# Side-chain requirements at a nanobody interface with a BMC domain protein

## The target and its binding site

The target is a BMC domain-containing protein from Acetomicrobium, a member of the family known for building the shells of bacterial microcompartments. The site considered here joins a hydrophobic strand near the N terminus to a helix near the C terminus, with loops around the edge.

Target sequence: MALQWELIIAPSVSCKRIIKNRIRRGISSKEDQELLDSVKWGAVLILQGMVAQTIAAVDIATDIASVEAFEVMGNCPQHMPAVAIVGAVAEVERALEALKGGGKLQ

Starting nanobody sequence: ELQLVESGGGLVQAGGSLTVSCAASGFTFQDNVMHWSRQAPGKERELVATILAGGYTAYADTVKGRFTISRDNAKNTLYLQMNSLKPEDTAMYYCAREETGPTPALYWGQGTQVTVSG

Here is the predicted structure of the unmutated complex.
Amino acid sequence: MALQWELIIAPSVSCKRIIKNRIRRGISSKEDQELLDSVKWGAVLILQGMVAQTIAAVDIATDIASVEAFEVMGNCPQHMPAVAIVGAVAEVERALEALKGGGKLQ
Amino acid sequence: ELQLVESGGGLVQAGGSLTVSCAASGFTFQDNVMHWSRQAPGKERELVATILAGGYTAYADTVKGRFTISRDNAKNTLYLQMNSLKPEDTAMYYCAREETGPTPALYWGQGTQVTVSG
């Protein structure tokens, strides 16, 4: 099953606030909270799908590009995990293209 | 030696149109994310439009539907077509190249002035 995805370039203040609030609901360490507060929000790639495929996509994205990944907590009726890949626009594009080339996305 | 040279700015009446260009050299233009930003006197520089290497485009809400970013990879030239111009669009317009890497950096041109009267 290929992952659902959305690319958001230069996310608005409100968009970032909603995403960050959802991410914070799943963070328990000070280090991860500090990372969330320091990461560059040039673009956000949202991924959602089966757990194994989503985890594999995070590994590919963070290996190929200088981006950070965060689980996005939500009340999805299907309870499918979502992640946010966050970084500079060019780095998020590199991650997106690697995921497409690996057949991970629709 | 990386160079970004903007041109095509000028004075235009409100409601009018103008195209600004950015000639690029010293890097592989087609592989880079490119931006247009603008800065009005006394204000912070703001992102206007972005075009990805793969051709995807994005726009600030204030210009969406009026401005179009495009690139000509054969000529190493970035364009911004500005329609329905408003006095609020008056600013110095800058071309920017976004470098990939662990510490991504923006490289800026010197800018071209767009002044919208009326």

Residues are numbered sequentially along each chain, without an antibody numbering scheme. Every structure described here, like every gain, loss or absence of effect, is a computational estimate and has not been measured.

The target's strand presents Trp5, Leu7 and Ile9. Its helix follows the loop residue Ala88, begins with the nonpolar Val89 and Ala90, and continues through the charged Glu91, Glu93 and Arg94. In the starting complex, the nanobody's CDR2 covers target Ile9 and reaches the helix, while CDR1 and CDR3 gather around the helix's first turns. Each variant is compared with the parent sequence, meaning the best design at that point.

## Contacts along the target helix

H35M, in CDR1, is predicted to be harmful. Binder His35 rests against target Val89 in the parent sequence, whereas the methionine variant cannot be placed reliably on the target. Methionine would ordinarily suit a valine neighbour, so the rigid shape or polarity of the histidine ring may matter more here than added hydrophobicity.

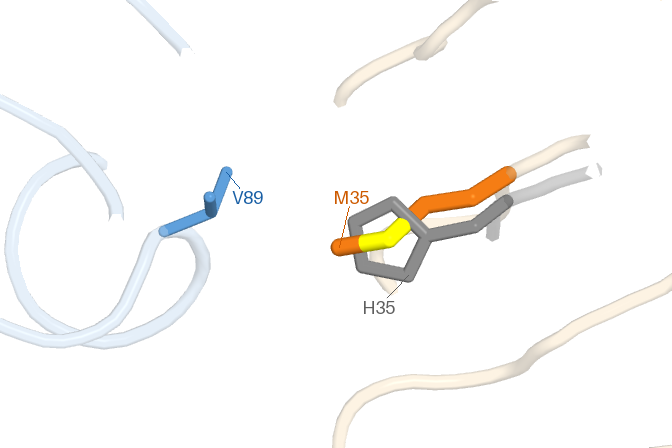
H35M is shown beside target Val89, with the old side chain in gray, the new one in orange and the target in blue. Throughout, dashed lines are the polar contacts of just the one model drawn; a bond that most other predictions lack is treated as absent in the text.

The CDR2 edit G54Y is also predicted to be harmful. The backbone of binder Gly54 forms a hydrogen bond with target Glu93, and with tyrosine there the binding arrangement becomes uncertain. Glycine permits turns that other residues adopt poorly, and a large ring may disturb the geometry that presents this backbone to the glutamate.

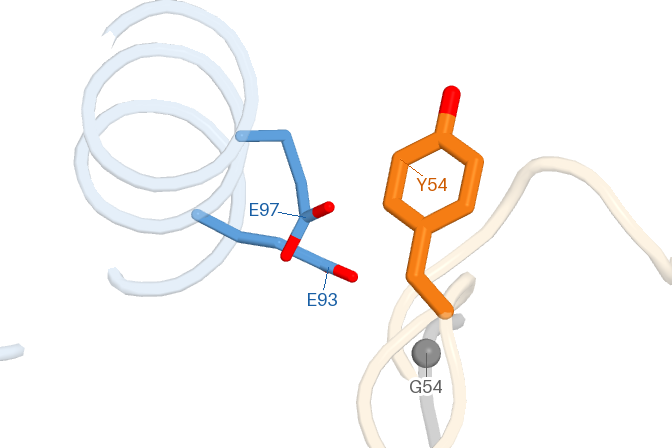
G54Y is shown with target Glu93 and Glu97.

In CDR3, G101D is predicted to be very harmful. Binder Gly101 likewise makes a backbone hydrogen bond, in this case to target Glu91, and the variant yields no dependable model of the complex. Aspartate would restrict the backbone and bring a negative charge close to an acidic partner, either of which could account for the loss.

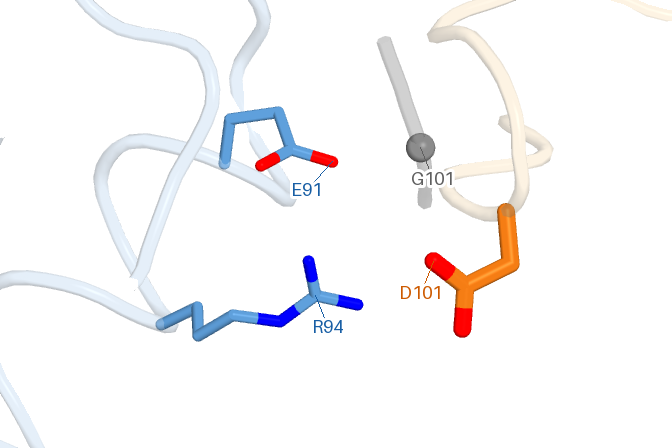
G101D is shown with target Glu91 and Arg94.

## CDR2 at the strand and CDR3 at the start of the helix

A58G, in CDR2, is predicted to be very helpful. Binder Ala58 lies against target Ile9, which glycine only grazes, but binder Thr50 now gains contact with target Val89. Removing a methyl group may let this face of the nanobody settle more closely, trading a local contact for a better overall fit. The edit is carried forward into the parent sequence.

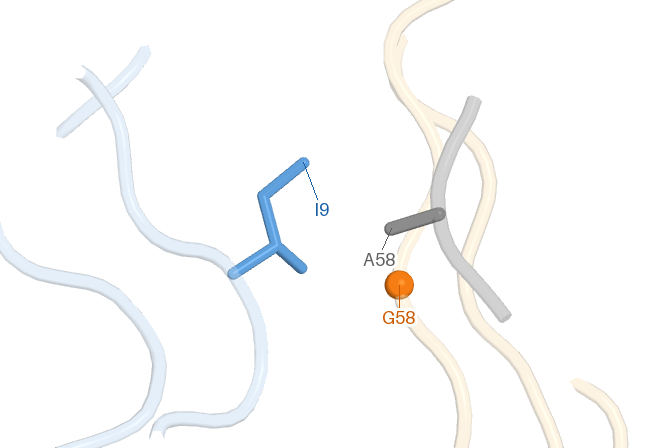
A58G is shown beside target Ile9.

At the same position, G58F is predicted to be strongly harmful. The phenylalanine reaches target Leu7 and Ile9, an apparently good match of an aromatic ring to an aliphatic surface. However, binder Thr50 and Leu52 both lose target Val89, and binder Tyr56 loses the contact it has with target Leu96 in the parent sequence. The ring seems to act as a wedge, touching the strand while holding the rest of CDR2 away from the helix.

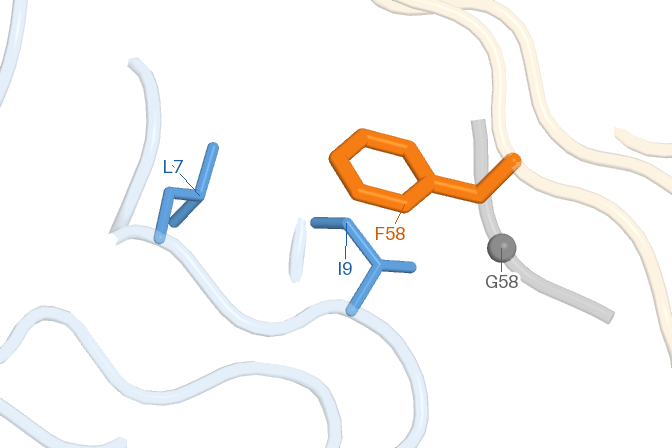
G58F is shown with target Leu7 and Ile9.

The CDR3 edit E98S is predicted to be very harmful. Binder Glu98 lies against target Val89 and Ala90 and forms hydrogen bonds with their backbone. Amide groups in the first turn of a helix lack partners within that helix, so a carboxylate is well suited to cap them. Serine is uncharged and probably too short for this role, and the variant has no well-defined position on the target.

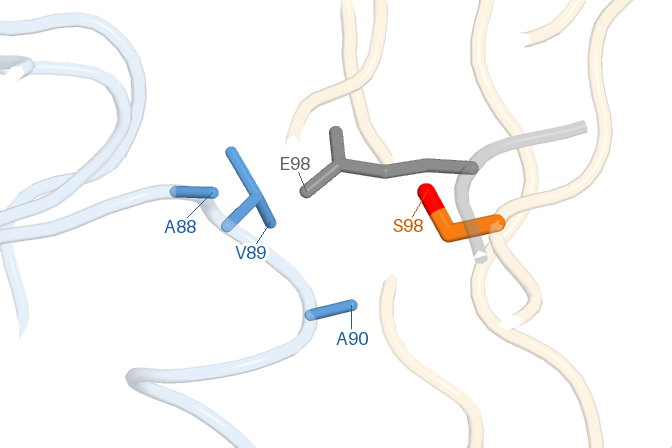
E98S is shown with target Ala88, Val89 and Ala90.

E98Y, too, is predicted to be highly harmful. The glutamate's bonds to the start of the helix again give way to an unreliable model. Tyrosine has ample length and a hydroxyl group, which suggests that reach and polarity are insufficient without the charge and shape of a carboxylate.

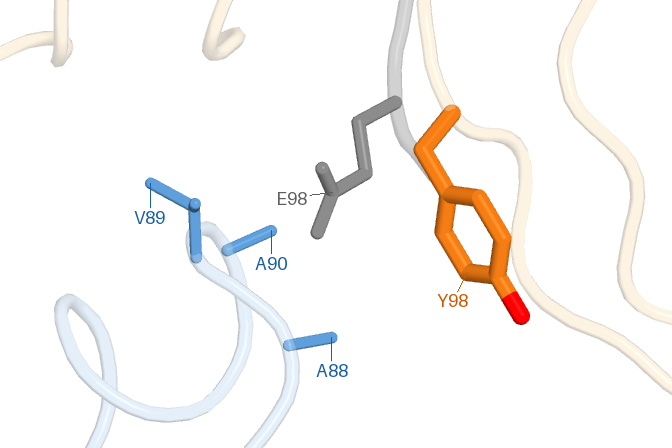
E98Y is laid onto the parent's pose, with target Ala88, Val89 and Ala90.

Back in CDR2, G58S is predicted to be very harmful. Serine makes fuller contact with target Ile9 than glycine does, and binder Tyr56 exchanges target Leu96 for Ile9. As with phenylalanine, binder Thr50 and Leu52 lose target Val89. Alanine, serine and phenylalanine all fare far worse than glycine despite their different chemistry, so the likely obstacle is the presence of a side chain at all.

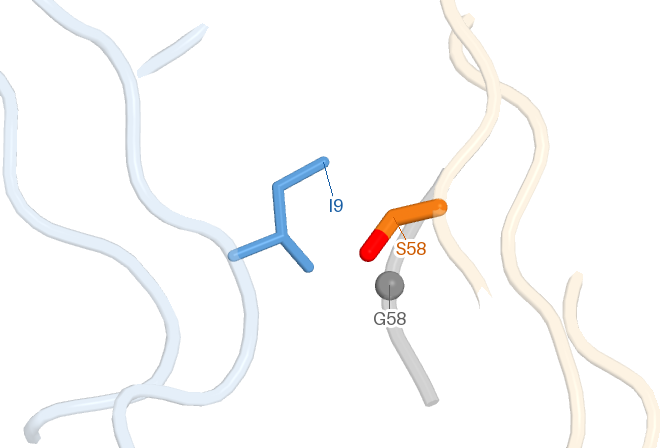
G58S is shown beside target Ile9.

## CDR3 at the rim of the site

P104D is predicted to be harmful. Binder Pro104 sits against the target loop residues Lys40 and Ala88, whereas aspartate scarcely reaches either, and binder Thr100 loses its contact with target Arg94. The nearby lysine might seem to invite an acidic partner, but no salt bridge appears in the model. The edit may therefore introduce a charge at the interface with little to compensate for it.

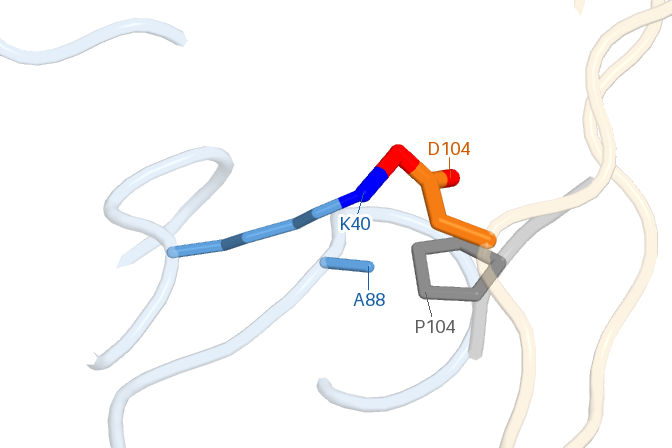
P104D is shown with target Lys40 and Ala88.

Elsewhere in the loop, T100L is predicted to be helpful. Binder Thr100 contacts target Ala90 and Arg94, while leucine lies against Ala90 and Glu91. Binder Pro102 also gains target Ser66, and binder His35 loses target Val89. These scattered changes suggest a small repositioning, perhaps because the loop is freed from the constraints of a β-branched threonine. Leu100 joins Gly58 in the parent sequence.

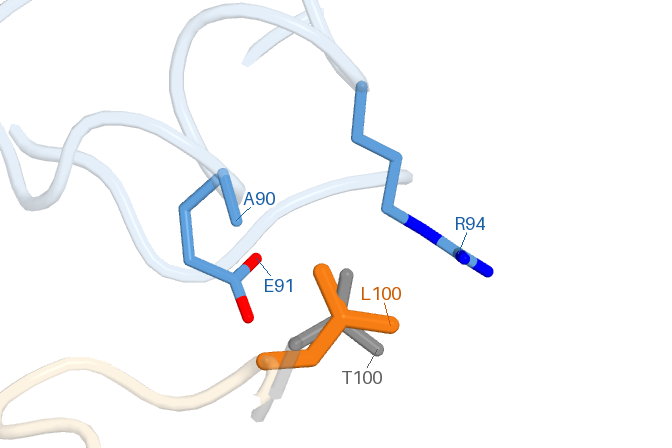
T100L is shown with target Ala90, Glu91 and Arg94.

On this background, P104G is predicted to be helpful. Glycine gives up the proline's contact with target Lys40 and only brushes Ala88. Binder Glu98 gains packing against target Val89, while binder Leu100 loses target Glu91. Since aspartate also loosens the contacts at position 104 and fares worse, their removal alone is an unlikely explanation. A flexible, uncharged residue may instead help CDR3 seat Glu98 on the helix. This edit is also retained.

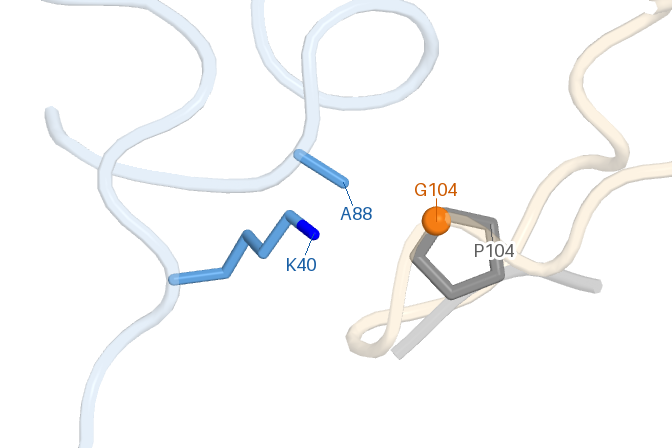
P104G is shown with target Lys40 and Ala88.

## The hydrophobic centre and the adjoining CDR3 loop

T50E, in CDR2, is predicted to be severely harmful. Binder Thr50 spans target Ile9 and Val89, where strand and helix meet, and no trustworthy complex emerges with glutamate in its place. A longer, charged side chain would probably crowd this nonpolar junction and have to shed its surrounding water to enter it.

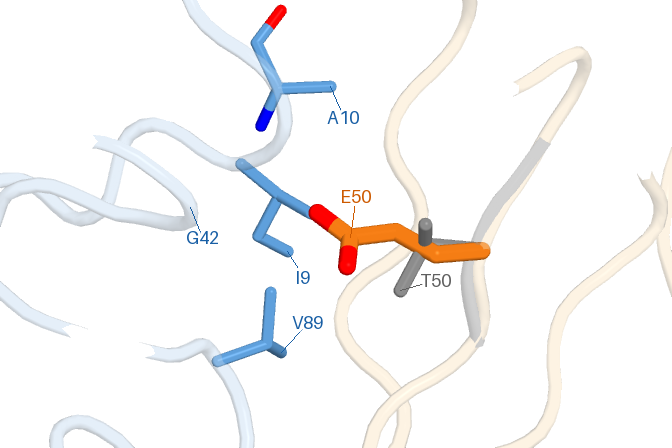
T50E is laid onto the parent's pose, with target Ile9, Ala10, Gly42 and Val89.

The CDR3 edit L100G is predicted to be harmless, leaving the design about level with the parent sequence. The contact of binder Leu100 with target Ala90 disappears, and glycine makes only a glancing approach to target Glu91. Leucine's own packing thus appears dispensable here, and the earlier benefit of T100L may owe more to the removal of threonine. The parent sequence keeps leucine.

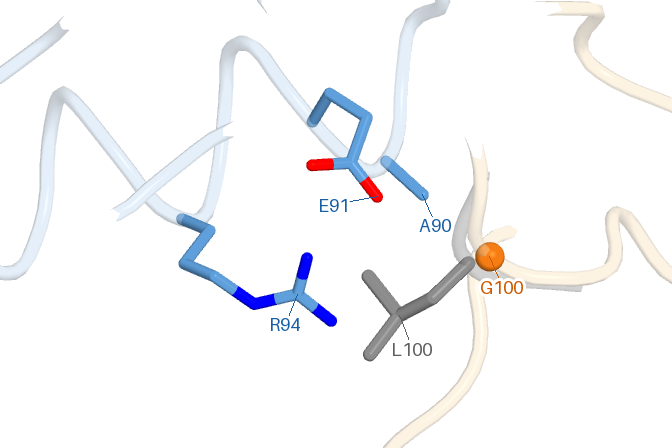
L100G is shown with target Ala90, Glu91 and Arg94.

For A105N, also in CDR3, the predicted effect is neutral. Neither alanine nor asparagine at this binder position makes a persistent contact with the target, which is consistent with tolerance of a larger, more polar residue. Alanine stays in place.

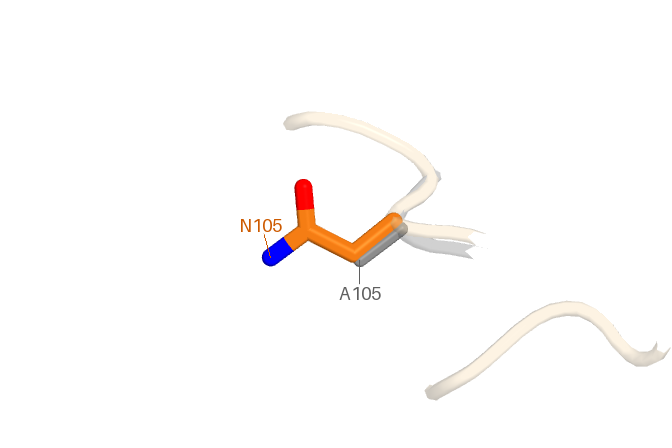
A105N is shown with no target residue close enough to be drawn.

G104W is predicted to be harmful. Where binder Gly104 hardly meets the target, tryptophan spreads across target Lys40, Trp41, Gly42, Ala88 and Val89, and binder His35 regains Val89. The added contacts do not explain the outcome. One possibility is that accommodating the indole, and giving up glycine's flexibility, costs the loop more than the new packing returns.

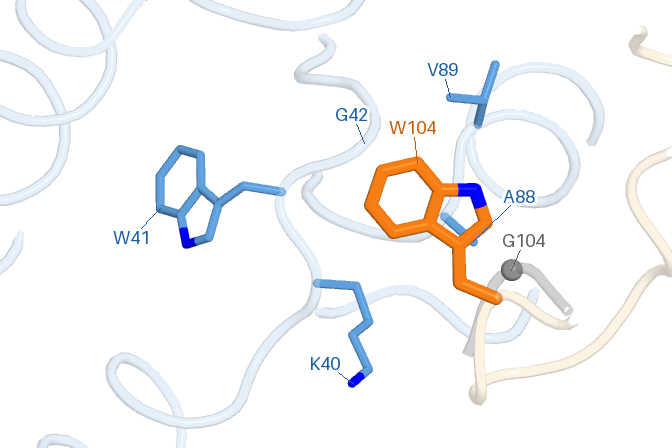
G104W is shown with target Lys40, Trp41, Gly42, Ala88 and Val89.

E98W is predicted to be very harmful. Binder Glu98 still bonds to the backbone of target Val89 and Ala90 in the parent sequence, and the tryptophan variant cannot be positioned with any certainty. Like serine and tyrosine, tryptophan lacks a carboxylate, which supports the inference that the start of the helix calls for a charged hydrogen-bond acceptor.

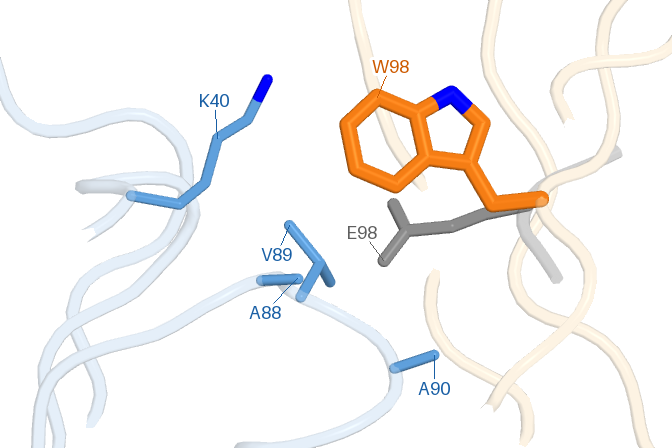
E98W is laid onto the parent's pose, with target Lys40, Ala88, Val89 and Ala90.

## The interface as a whole

The best design of the series is A58G/T100L/P104G. It is predicted to be far better than the starting nanobody, and its interface is modelled with confidence.

Final nanobody sequence: ELQLVESGGGLVQAGGSLTVSCAASGFTFQDNVMHWSRQAPGKERELVATILAGGYTGYADTVKGRFTISRDNAKNTLYLQMNSLKPEDTAMYYCAREELGPTGALYWGQGTQVTVSG

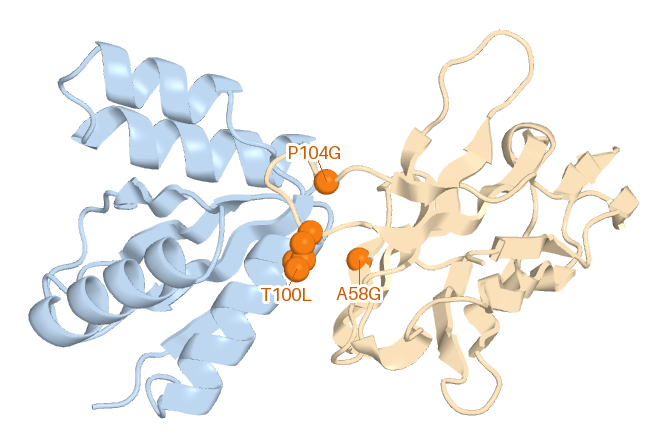
The whole final complex is shown with the target in pale blue, the binder in pale orange and the side chains that differ from the start as orange spheres.

The predictions favor a binder that combines hydrogen bonds to the target helix with close packing over target Ile9, Val89 and Ala90. Binder Glu98 caps the helix, while the backbone of binder Ala53 and Gly54 bonds to target Glu93 and that of binder Gly101 to target Glu91. The binder's uncharged, moderately sized Val33, Thr50 and Leu52 cover the nonpolar centre. Binder Tyr56 lies against target Trp5, Leu7 and Leu96 and forms a hydrogen bond with target Lys100. At the edges, binder Asp61 meets target Ser12 and binder Pro102 meets target Ser66.

Among the residues tried in the binder, the predictions strongly favor glutamate at 98, threonine at 50 and glycine at 58 and 101. They also prefer glycine at 54 and 104, and histidine over methionine at 35. Position 100 accepts leucine or glycine, and position 105 alanine or asparagine. The edits they disfavor are replacement of the helix-capping glutamate, new acidic residues at 50, 101 or 104, and added bulk at 54, 58 or 104, even where a larger side chain touches more of the target.